# Reshaping a helical minibinder against a Poribacteria protein

The surface covered by the binder centred on a short, positively charged helix of the target, flanked by loops and strands that offered both nonpolar patches and further basic side chains. The target was the type I restriction enzyme R protein N-terminal domain-containing protein from a Poribacteria bacterium, and the binder was a 65-residue miniprotein with two helices.

Target sequence: MNDIQILQEMLNPDAQVMLQSRQGRPSVQLTDSQSGMTVEIKGLPHNSIVIRAEDFENPLTIFNGSRGERKRADFVIVSNDERGKKWIICIETQEMDSKLASHVIQQLKGASCFVSYCRCIGKSFWELEEFLDDYQYRFVSITDLNFNRSKRRTQPFHSPGELHNRPDLFLKISRSPTIYFRKLINLAS

Starting binder: SELEEAEARFARLFRRARALDAQLDRAFANEESQERIKELEARYYETLFEMMEVRAEIARLRAQQ

The predicted pose of the binder on its target:
């Protein structure tokens, strides 16, 4: 079993977002729980799982939260692409771009902690020494989900700035009802 | 200089990656074959990988100054 199949077994079906199989590549609809607005991610690798990471509240009830350690991102995508590259994408969604960057960073850190917890579970209970090892992380904030559709924009190719492989370097994507998977992983550093 | 050459190479690779990205957008929108999309993706990711290597080289050369 590959890591994606292990995650599918490990996680409750209710914590997983169903992929839509169409001609070509899978797609998924991400629904922002606060607003009910959606964004569609297209062109996912066939070996992908999309997790509602915001449901990870129960294991964290013992933490005080004074440093933001109880915060979580909304979604995590885990993918093994056909080229053999391994991706973990932590995603925060917002209807409007109203949160402080520090708050978004804390949420994305929480998603990274959730993934680390899953890694430990797989190594301990599935006894898989390399479970979720050697993945490249990407951190994304998807904002402005409630916009005038006549003002939507396609995703531009961004300049080669710092790679969004840490929470404090997150990539912001706005006014984009459809996002291709490759845009989430963009330039590596 | 060696640094200037690396920076020029990075700029060329960036333009190539941008062109491939636009080609992929069109290929998905036009529902082109998966074989064609995989070919474009291979070129795109190869270009990105090479950009990573050149970026690391630039960082080393700058640290030597």
């Amino acid at each position: 079993m590959n890591d994606i199949q292990i995650l599918q077994e490990m996680l409750n079906p209710d914590a997983q977002v169903m992929l839509q199989s169409r001609q070509g590549r899978p797609s998924v609809q991400l629904t922002d729980s606060q607003s009910g607005m959606t964004v569609e991610i297209k062109g996912l690798p066939h070996n992908s799982i999309v997790i509602r990471a915001e449901d990870f509240e129960n294991p964290l009830t013992i933490f005080n939260g004074s440093r933001g350690e109880r915060k979580r991102a909304d979604f995590v995508i885990v993918s093994n692409d056909e080229r053999g590259k391994k991706w973990i994408i932590c995603i925060e969604t917002q209807e409007m771009d109203s949160k402080l960057a520090s708050h978004v960073i804390q949420q994305l850190k929480g998603a990274s902690c959730f993934v680390s917890y899953c890694r430990c579970i797989g190594k301990s209970f599935w006894e898989l020494e390399e479970f979720l090892d050697d993945y490249q992380y990407r951190f994304v904030s998807i904002t402005d989900l409630n916009f005038n559709r006549s003002k939507r924009r396609t995703q531009p190719f961004h300049s080669p700035g710092e790679l969004h492989n840490r929470p404090d370097l997150f990539l912001k994507i706005s006014r984009s009802p459809t996002i291709y998977f490759r845009k989430l992983i963009n330039l590596a550093s | 200089s060696e640094l200037e050459e690396a920076e020029a190479r990075f700029a060329r690779l960036f333009r190539r990656a941008r062109a491939l990205d636009a080609q992929l957008d069109r290929a998905f929108a036009n529902e082109e074959s998966q074989e064609r999309i995989k070919e474009l993706e291979a070129r795109y990711y190869e270009t990105l990988f090479e950009m990573m290597e050149v970026r690391a080289e630039i960082a080393r050369l700058r640290a030597q100054q």

At the start, the binder's first helix ran from the target's P160 and F157 past R182 and K183 to Y180. Its second helix reached the target's R25, R83, I185, L187 and G161.

All structures and binding effects here came from computation, so they are plausible estimates and not measurements. Each mutant was built on the best design so far, called the template, and compared with it. Changes always refer to binder residues.

## Mutant 1: L24I and E41M

In the first helix, L24 rested against the target's R182, while E41 in the second formed a salt bridge with the target's R25. With L24I and E41M, predicted affinity was far lower than the template's. No reliable bound arrangement emerged, and both changes were dropped. Methionine cannot pair with a positive charge, and isoleucine branches closer to the backbone than leucine, so either could have been responsible.

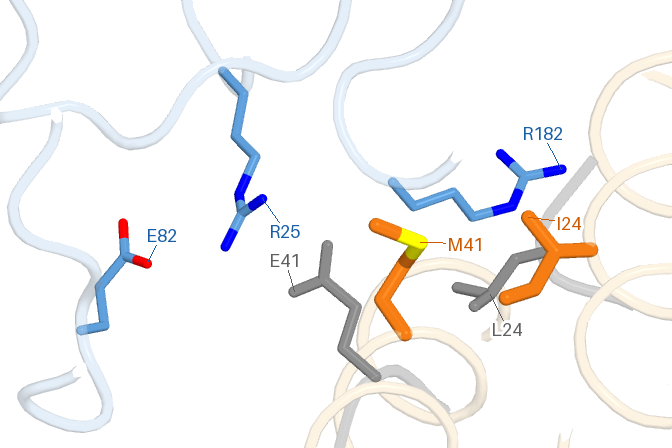
L24I and E41M are shown near the target's R25, E82 and R182, with old side chains in gray, new ones in orange and target residues in blue. Throughout, dashed lines are the polar contacts of just the one model drawn; the discussion ignores those that don't recur across predictions.

## Mutant 2: D21M

D21 touched the target's F157, formed salt bridges with R182 and K183, and hydrogen-bonded to R182 through a backbone atom. Here D21M lowered predicted binding sharply. The mutant had no dependable placement on the target and was discarded. The likely cause was the loss of a compact negative charge beside basic residues.

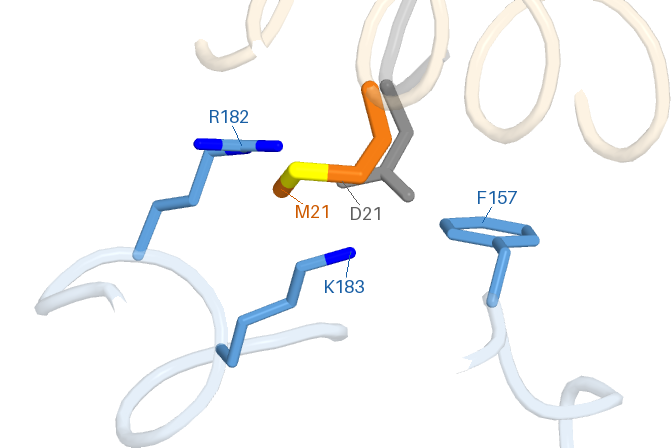
D21M is overlaid on the earlier design's pose, beside the target's F157, R182 and K183.

## Mutant 3: D21E and L48V

D21E lengthened the acid facing the target's R182 and K183, and L48V shortened a side chain that lay against the target's L187. This binder was predicted to hold the target much more loosely. Its position was uncertain, and the template stayed. Glutamate kept the charge but may have overshot its partners, while valine may have fallen short of L187. The pair could not separate these explanations.

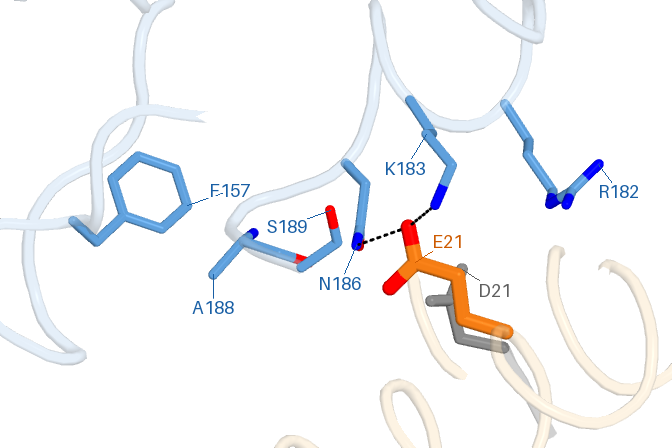
D21E is shown with target residues including F157, R182, K183 and N186.

## Mutant 4: L24W and I37Q

L24 leaned on the target's R182, whereas I37 only grazed the target's R25. With L24W and I37Q in place, the binder was expected to bind far more weakly. No convincing complex formed, and neither change was kept. Tryptophan may have crowded R182, although losing a nonpolar side chain at position 37 could also have mattered.

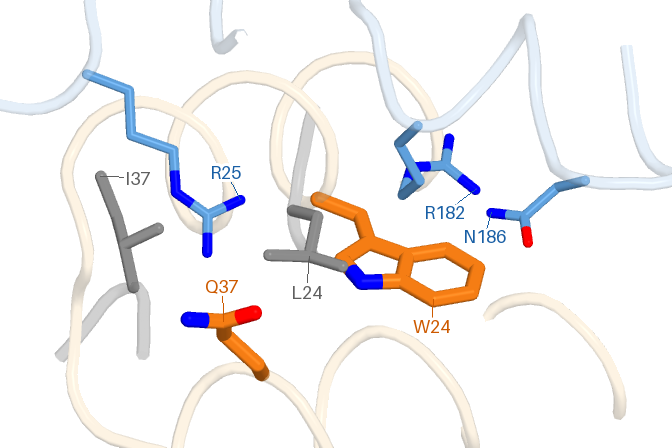
L24W and I37Q are shown near the target's R25, R182 and N186.

## Mutant 5: F10W and D21Y

F10 sat against the target's P160, and D21 paired with the target's R182 and K183. The F10W and D21Y changes severely compromised predicted affinity. The mutant lacked a credible pose and was rejected. Like methionine, tyrosine removed the charge at position 21, which could have sufficed, so little was learned about tryptophan at position 10.

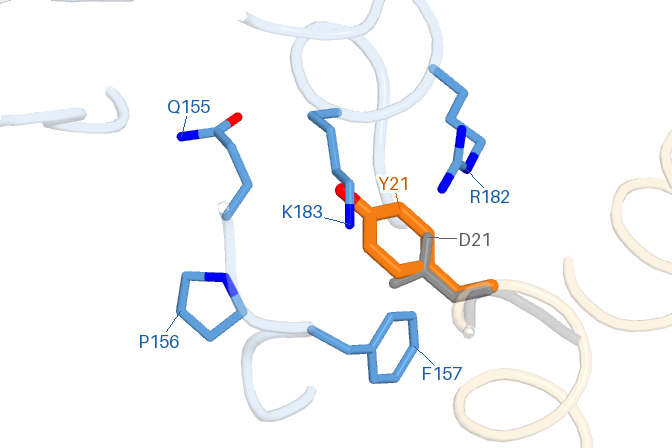
D21Y is overlaid on the earlier design's pose, near target residues including F157, R182 and K183.

## Mutant 6: F28D

The ring of F28 lay against the target's Y180. For F28D, predicted affinity was similar to that of the template, which was retained.

The aspartate still touched Y180 and added a salt bridge to R182. The binder's L48, F49 and R55 gained contacts with the target's I185, R83 and L163, respectively, but D21 lost its hydrogen bond to R182 and Y44 left F157. Gains and losses may have cancelled, and a ring evidently was not essential here.

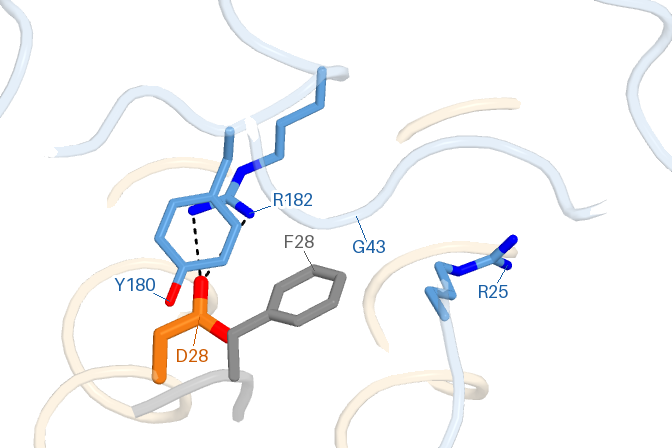
F28D is shown with target residues including Y180 and R182.

## Mutant 7: D25Y and Q34D

D25 formed salt bridges with the target's R182 and K183, while Q34 touched the target's G24 and hydrogen-bonded to R25. Here D25Y and Q34D greatly lowered computed binding. No trustworthy pose remained, and the pair was abandoned. Removing an acid from the basic patch was a plausible cause, though the shorter side chain at position 34 might also have failed to reach its partners.

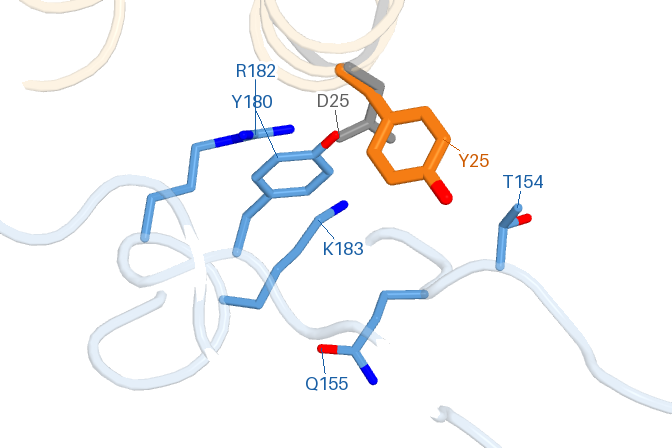
D25Y is overlaid on the earlier design's pose, near target residues including Y180, R182 and K183.

## Mutant 8: E41Y

E41 offered its negative charge to the target's R25. Carrying E41Y, the binder was predicted to grip the target far more loosely. It could not be placed reliably, so glutamate stayed. This lone change suggested that the salt bridge mattered, a reading also consistent with the earlier mutant containing E41M.

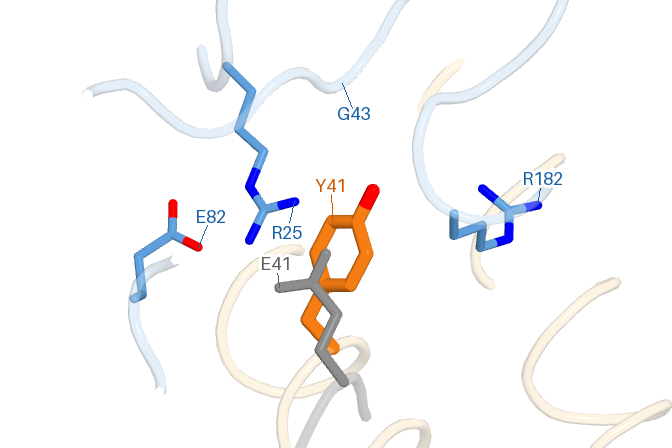
E41Y is shown among the target's R25, G43, E82 and R182.

## Mutant 9: M52Q

M52, in the second helix, had no consistent contact with the target. Once M52Q was introduced, the binder was expected to bind about as before. The glutamine brushed the target's L187, and the binder's F10 lost touch with P160. A polar side chain of similar length seemed tolerable but offered no advantage, and it was not carried forward.

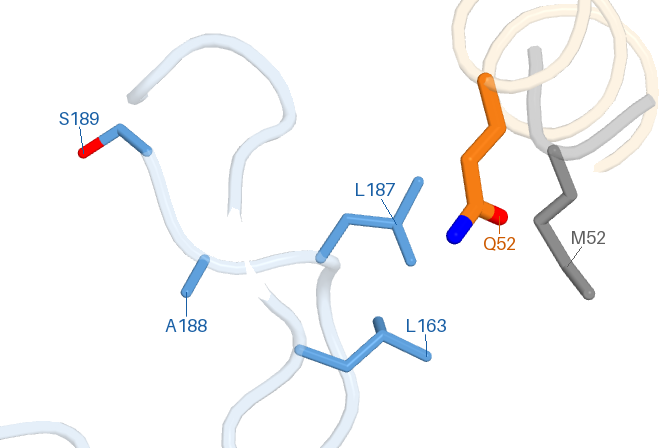
M52Q is shown near the target's L163, L187, A188 and S189.

## Mutant 10: Y44F

Y44 rested on the target's F157, and Y44F removed only its hydroxyl group. The change boosted predicted affinity, and this mutant became the template.

F44 kept the F157 contact and also met R182. The binder's L48, F49 and M52 gained contacts with the target's I185, R83 and W87, respectively, while Q34 slipped away from G24. Burying a hydroxyl without a good partner is costly, so removing it may have let the second helix settle closer.

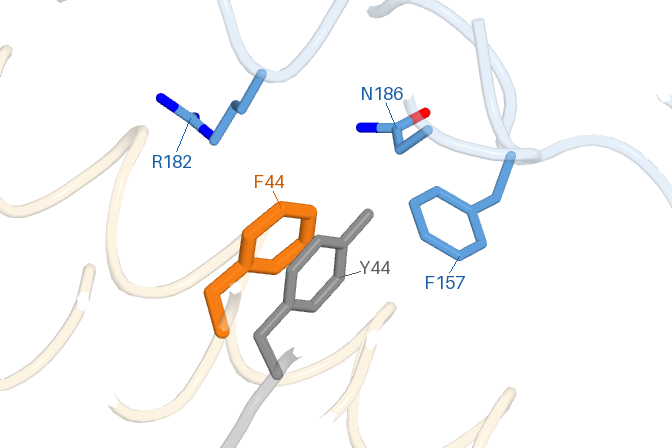
Y44F is shown beside the target's F157, R182 and N186.

## Mutant 11: L24F

In the new template, L24 still lay against the target's R182. For L24F, predicted affinity was far below the template's. No well-defined complex emerged, and leucine was retained. This change isolated position 24 and suggested that being nonpolar was not enough: the side chain probably needed a shape that fitted alongside the arginine.

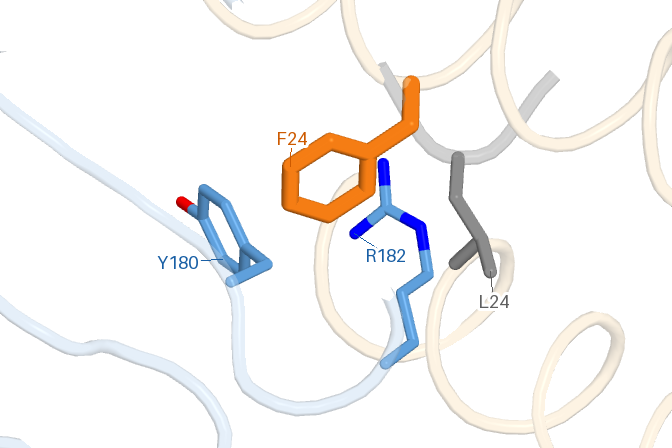
L24F is shown next to the target's Y180 and R182.

## Mutant 12: L24Q and F28I

L24 and F28, a helical turn apart, touched the target's R182 and Y180, respectively. Here L24Q and F28I lowered modelled binding steeply, and both were dropped.

Each new side chain kept its predecessor's partner. However, the binder's F14, A17 and D21 all lost the target's F157, and F14 gained G161 and L187. These contacts did not clearly explain the decline. The earlier tolerance of F28D cast more suspicion on L24Q, without proving it responsible.

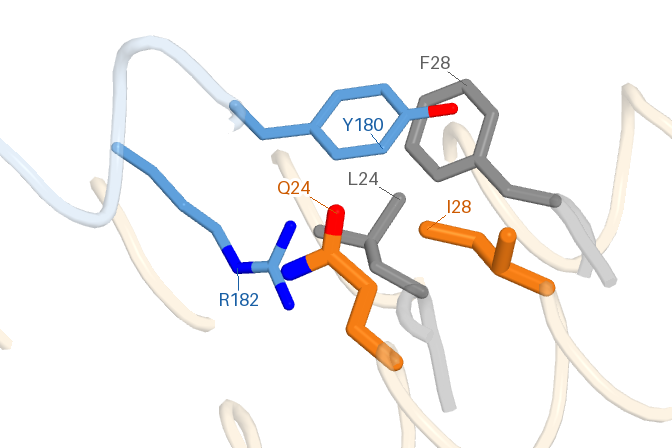
L24Q and F28I are shown with the target's Y180 and R182.

## Mutant 13: L24D and M51W

L24 flanked the target's R182, and M51 lay on the target's L187. With L24D and M51W, the binder was predicted to attach much more loosely. Its placement was unresolved, and the template stood. An acid near arginine can look attractive, but aspartate gave up leucine's nonpolar surface. Tryptophan may also have been too bulky beside L187.

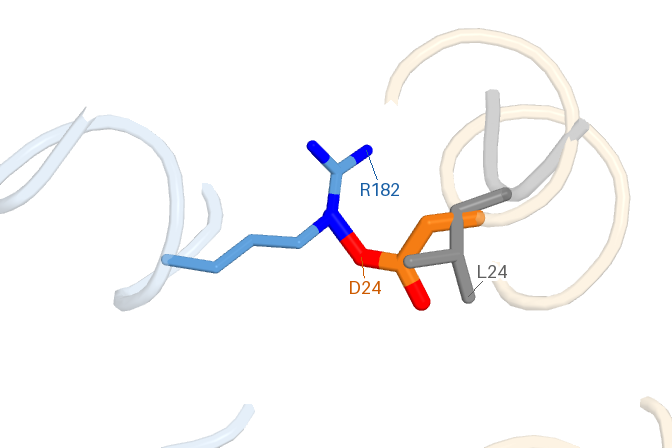
L24D is shown beside the target's R182.

## Mutant 14: A17N and F49Y

A17 touched the target's F157, while F49 lay across the target's D81, R83, K85 and W87. Once A17N and F49Y were introduced, the binder was predicted to bind far more tightly. This mutant became the template.

N17 hydrogen-bonded to the target's N186. Y49 hydrogen-bonded to D81 while keeping its ring against R83, K85 and W87. The binder's F14 and D21 left F157, F14 gained G161, and R18 reached S189. Both changes supplied a polar group with a nearby partner, which probably helped, but neither was tested alone.

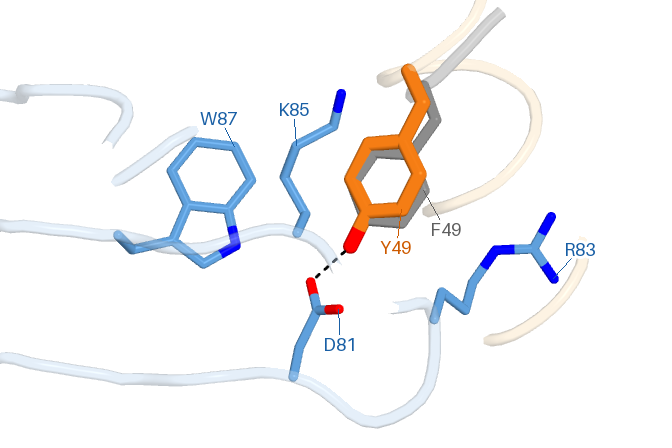
F49Y is shown with the target's D81, R83, K85 and W87.

## Mutant 15: F28Y

F28 still leaned against the target's Y180. The F28Y change left predicted affinity essentially intact. Tyrosine made the same contact, and its hydroxyl apparently found no partner, unlike the one at position 49. The template kept phenylalanine.

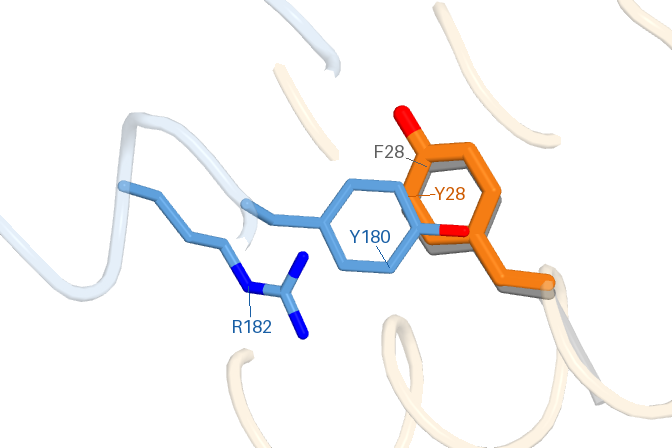
F28Y is shown near the target's Y180 and R182.

## Mutant 16: I58V

I58, late in the second helix, made no lasting contact with the target. For I58V, expected affinity was close to the template's. Valine also stayed clear of the target, although the binder's L48 lost contact with L187. Trimming a side chain outside the interface seemed to matter little, and the change was not kept.

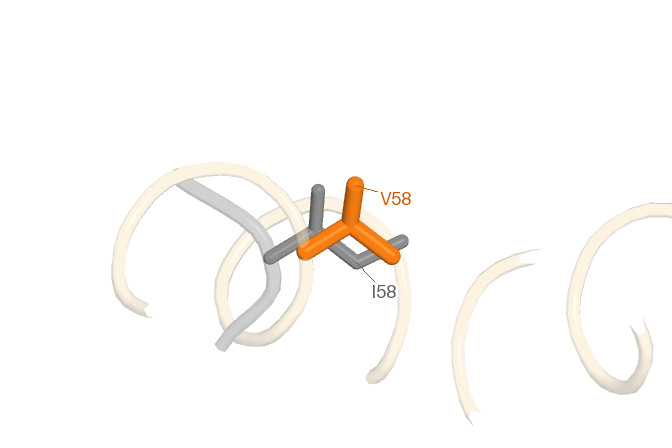
I58V is shown with no target residue close enough to be drawn.

## Mutant 17: E46N

E46 made only a glancing contact with the target's R83. Here E46N kept predicted binding steady. Asparagine likewise skimmed R83, and the binder's Y45 gained a contact with that arginine. Unlike D21 and E41, this acid had formed no salt bridge, which may explain why it was dispensable. The template was unchanged.

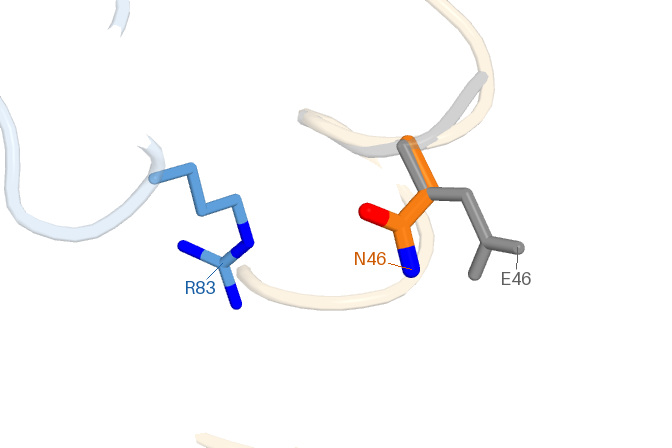
E46N is shown beside the target's R83.

## Mutant 18: A11W and F28Y

A11 had no regular target contact, and F28 touched the target's Y180. With A11W and F28Y, the binder was predicted to bind much like the template. W11 reached the target's P160 and Y28 stayed on Y180, while the binder's L48 lost L187. Since F28Y alone had been neutral, the new tryptophan contact appeared to add little overall. Neither change was kept.

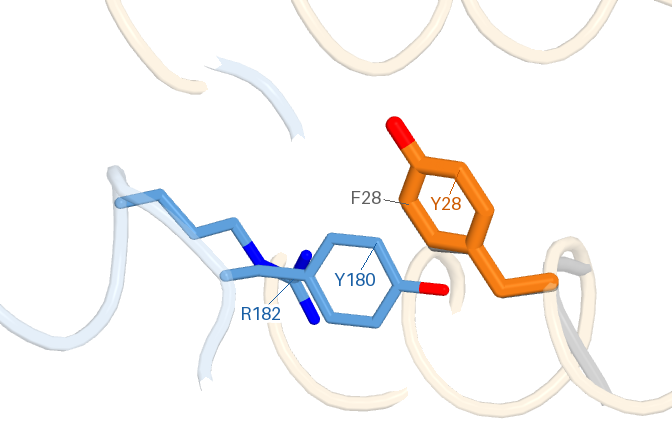
F28Y is shown with the target's Y180 and R182.

## The final design and what this target favors

The best design was mutant 14, which carried Y44F, A17N and F49Y. It had a confidently modelled interface and was predicted to bind far better than the starting binder.

Final binder: SELEEAEARFARLFRRNRALDAQLDRAFANEESQERIKELEARFYETLYEMMEVRAEIARLRAQQ

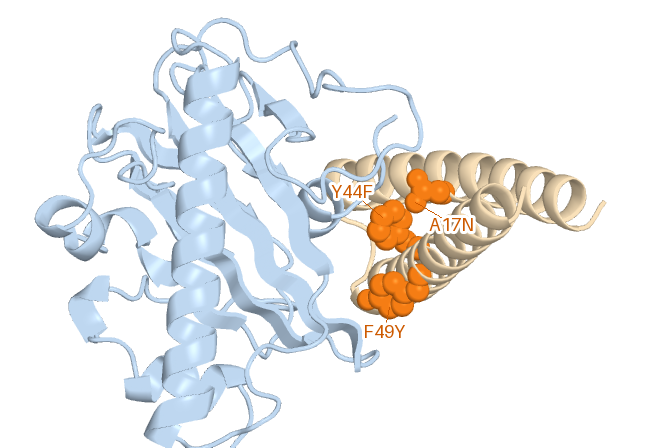
The whole final complex is shown with the target in pale blue, the binder in pale orange and the side chains that differ from the start as orange spheres.

The predictions favored acids facing the target's basic residues: binder D21 and D25 at R182 and K183, and E41 at R25. The evidence was most direct for D21 and E41, whose individual replacements fared very poorly. Beside R182, they favored leucine at binder position 24 and phenylalanine over tyrosine at position 44.

Polar groups were favored where partners awaited them, as with binder N17 at the target's N186 together with Y49 at D81. Nonpolar contacts completed the modelled interface, though their individual value was not established. Binder F10, Y45, L48 and M51 covered the target's I185 and L187, F14 met P160 and G161, and M52 met W87. Binder R55 added a hydrogen bond to the backbone of G161.

Changes at binder positions 11, 46, 52 and 58 made little predicted difference, as did aspartate or tyrosine at 28. The predictions argued most strongly against removing the salt-bridging acids or replacing L24, particularly with a bulky aromatic ring.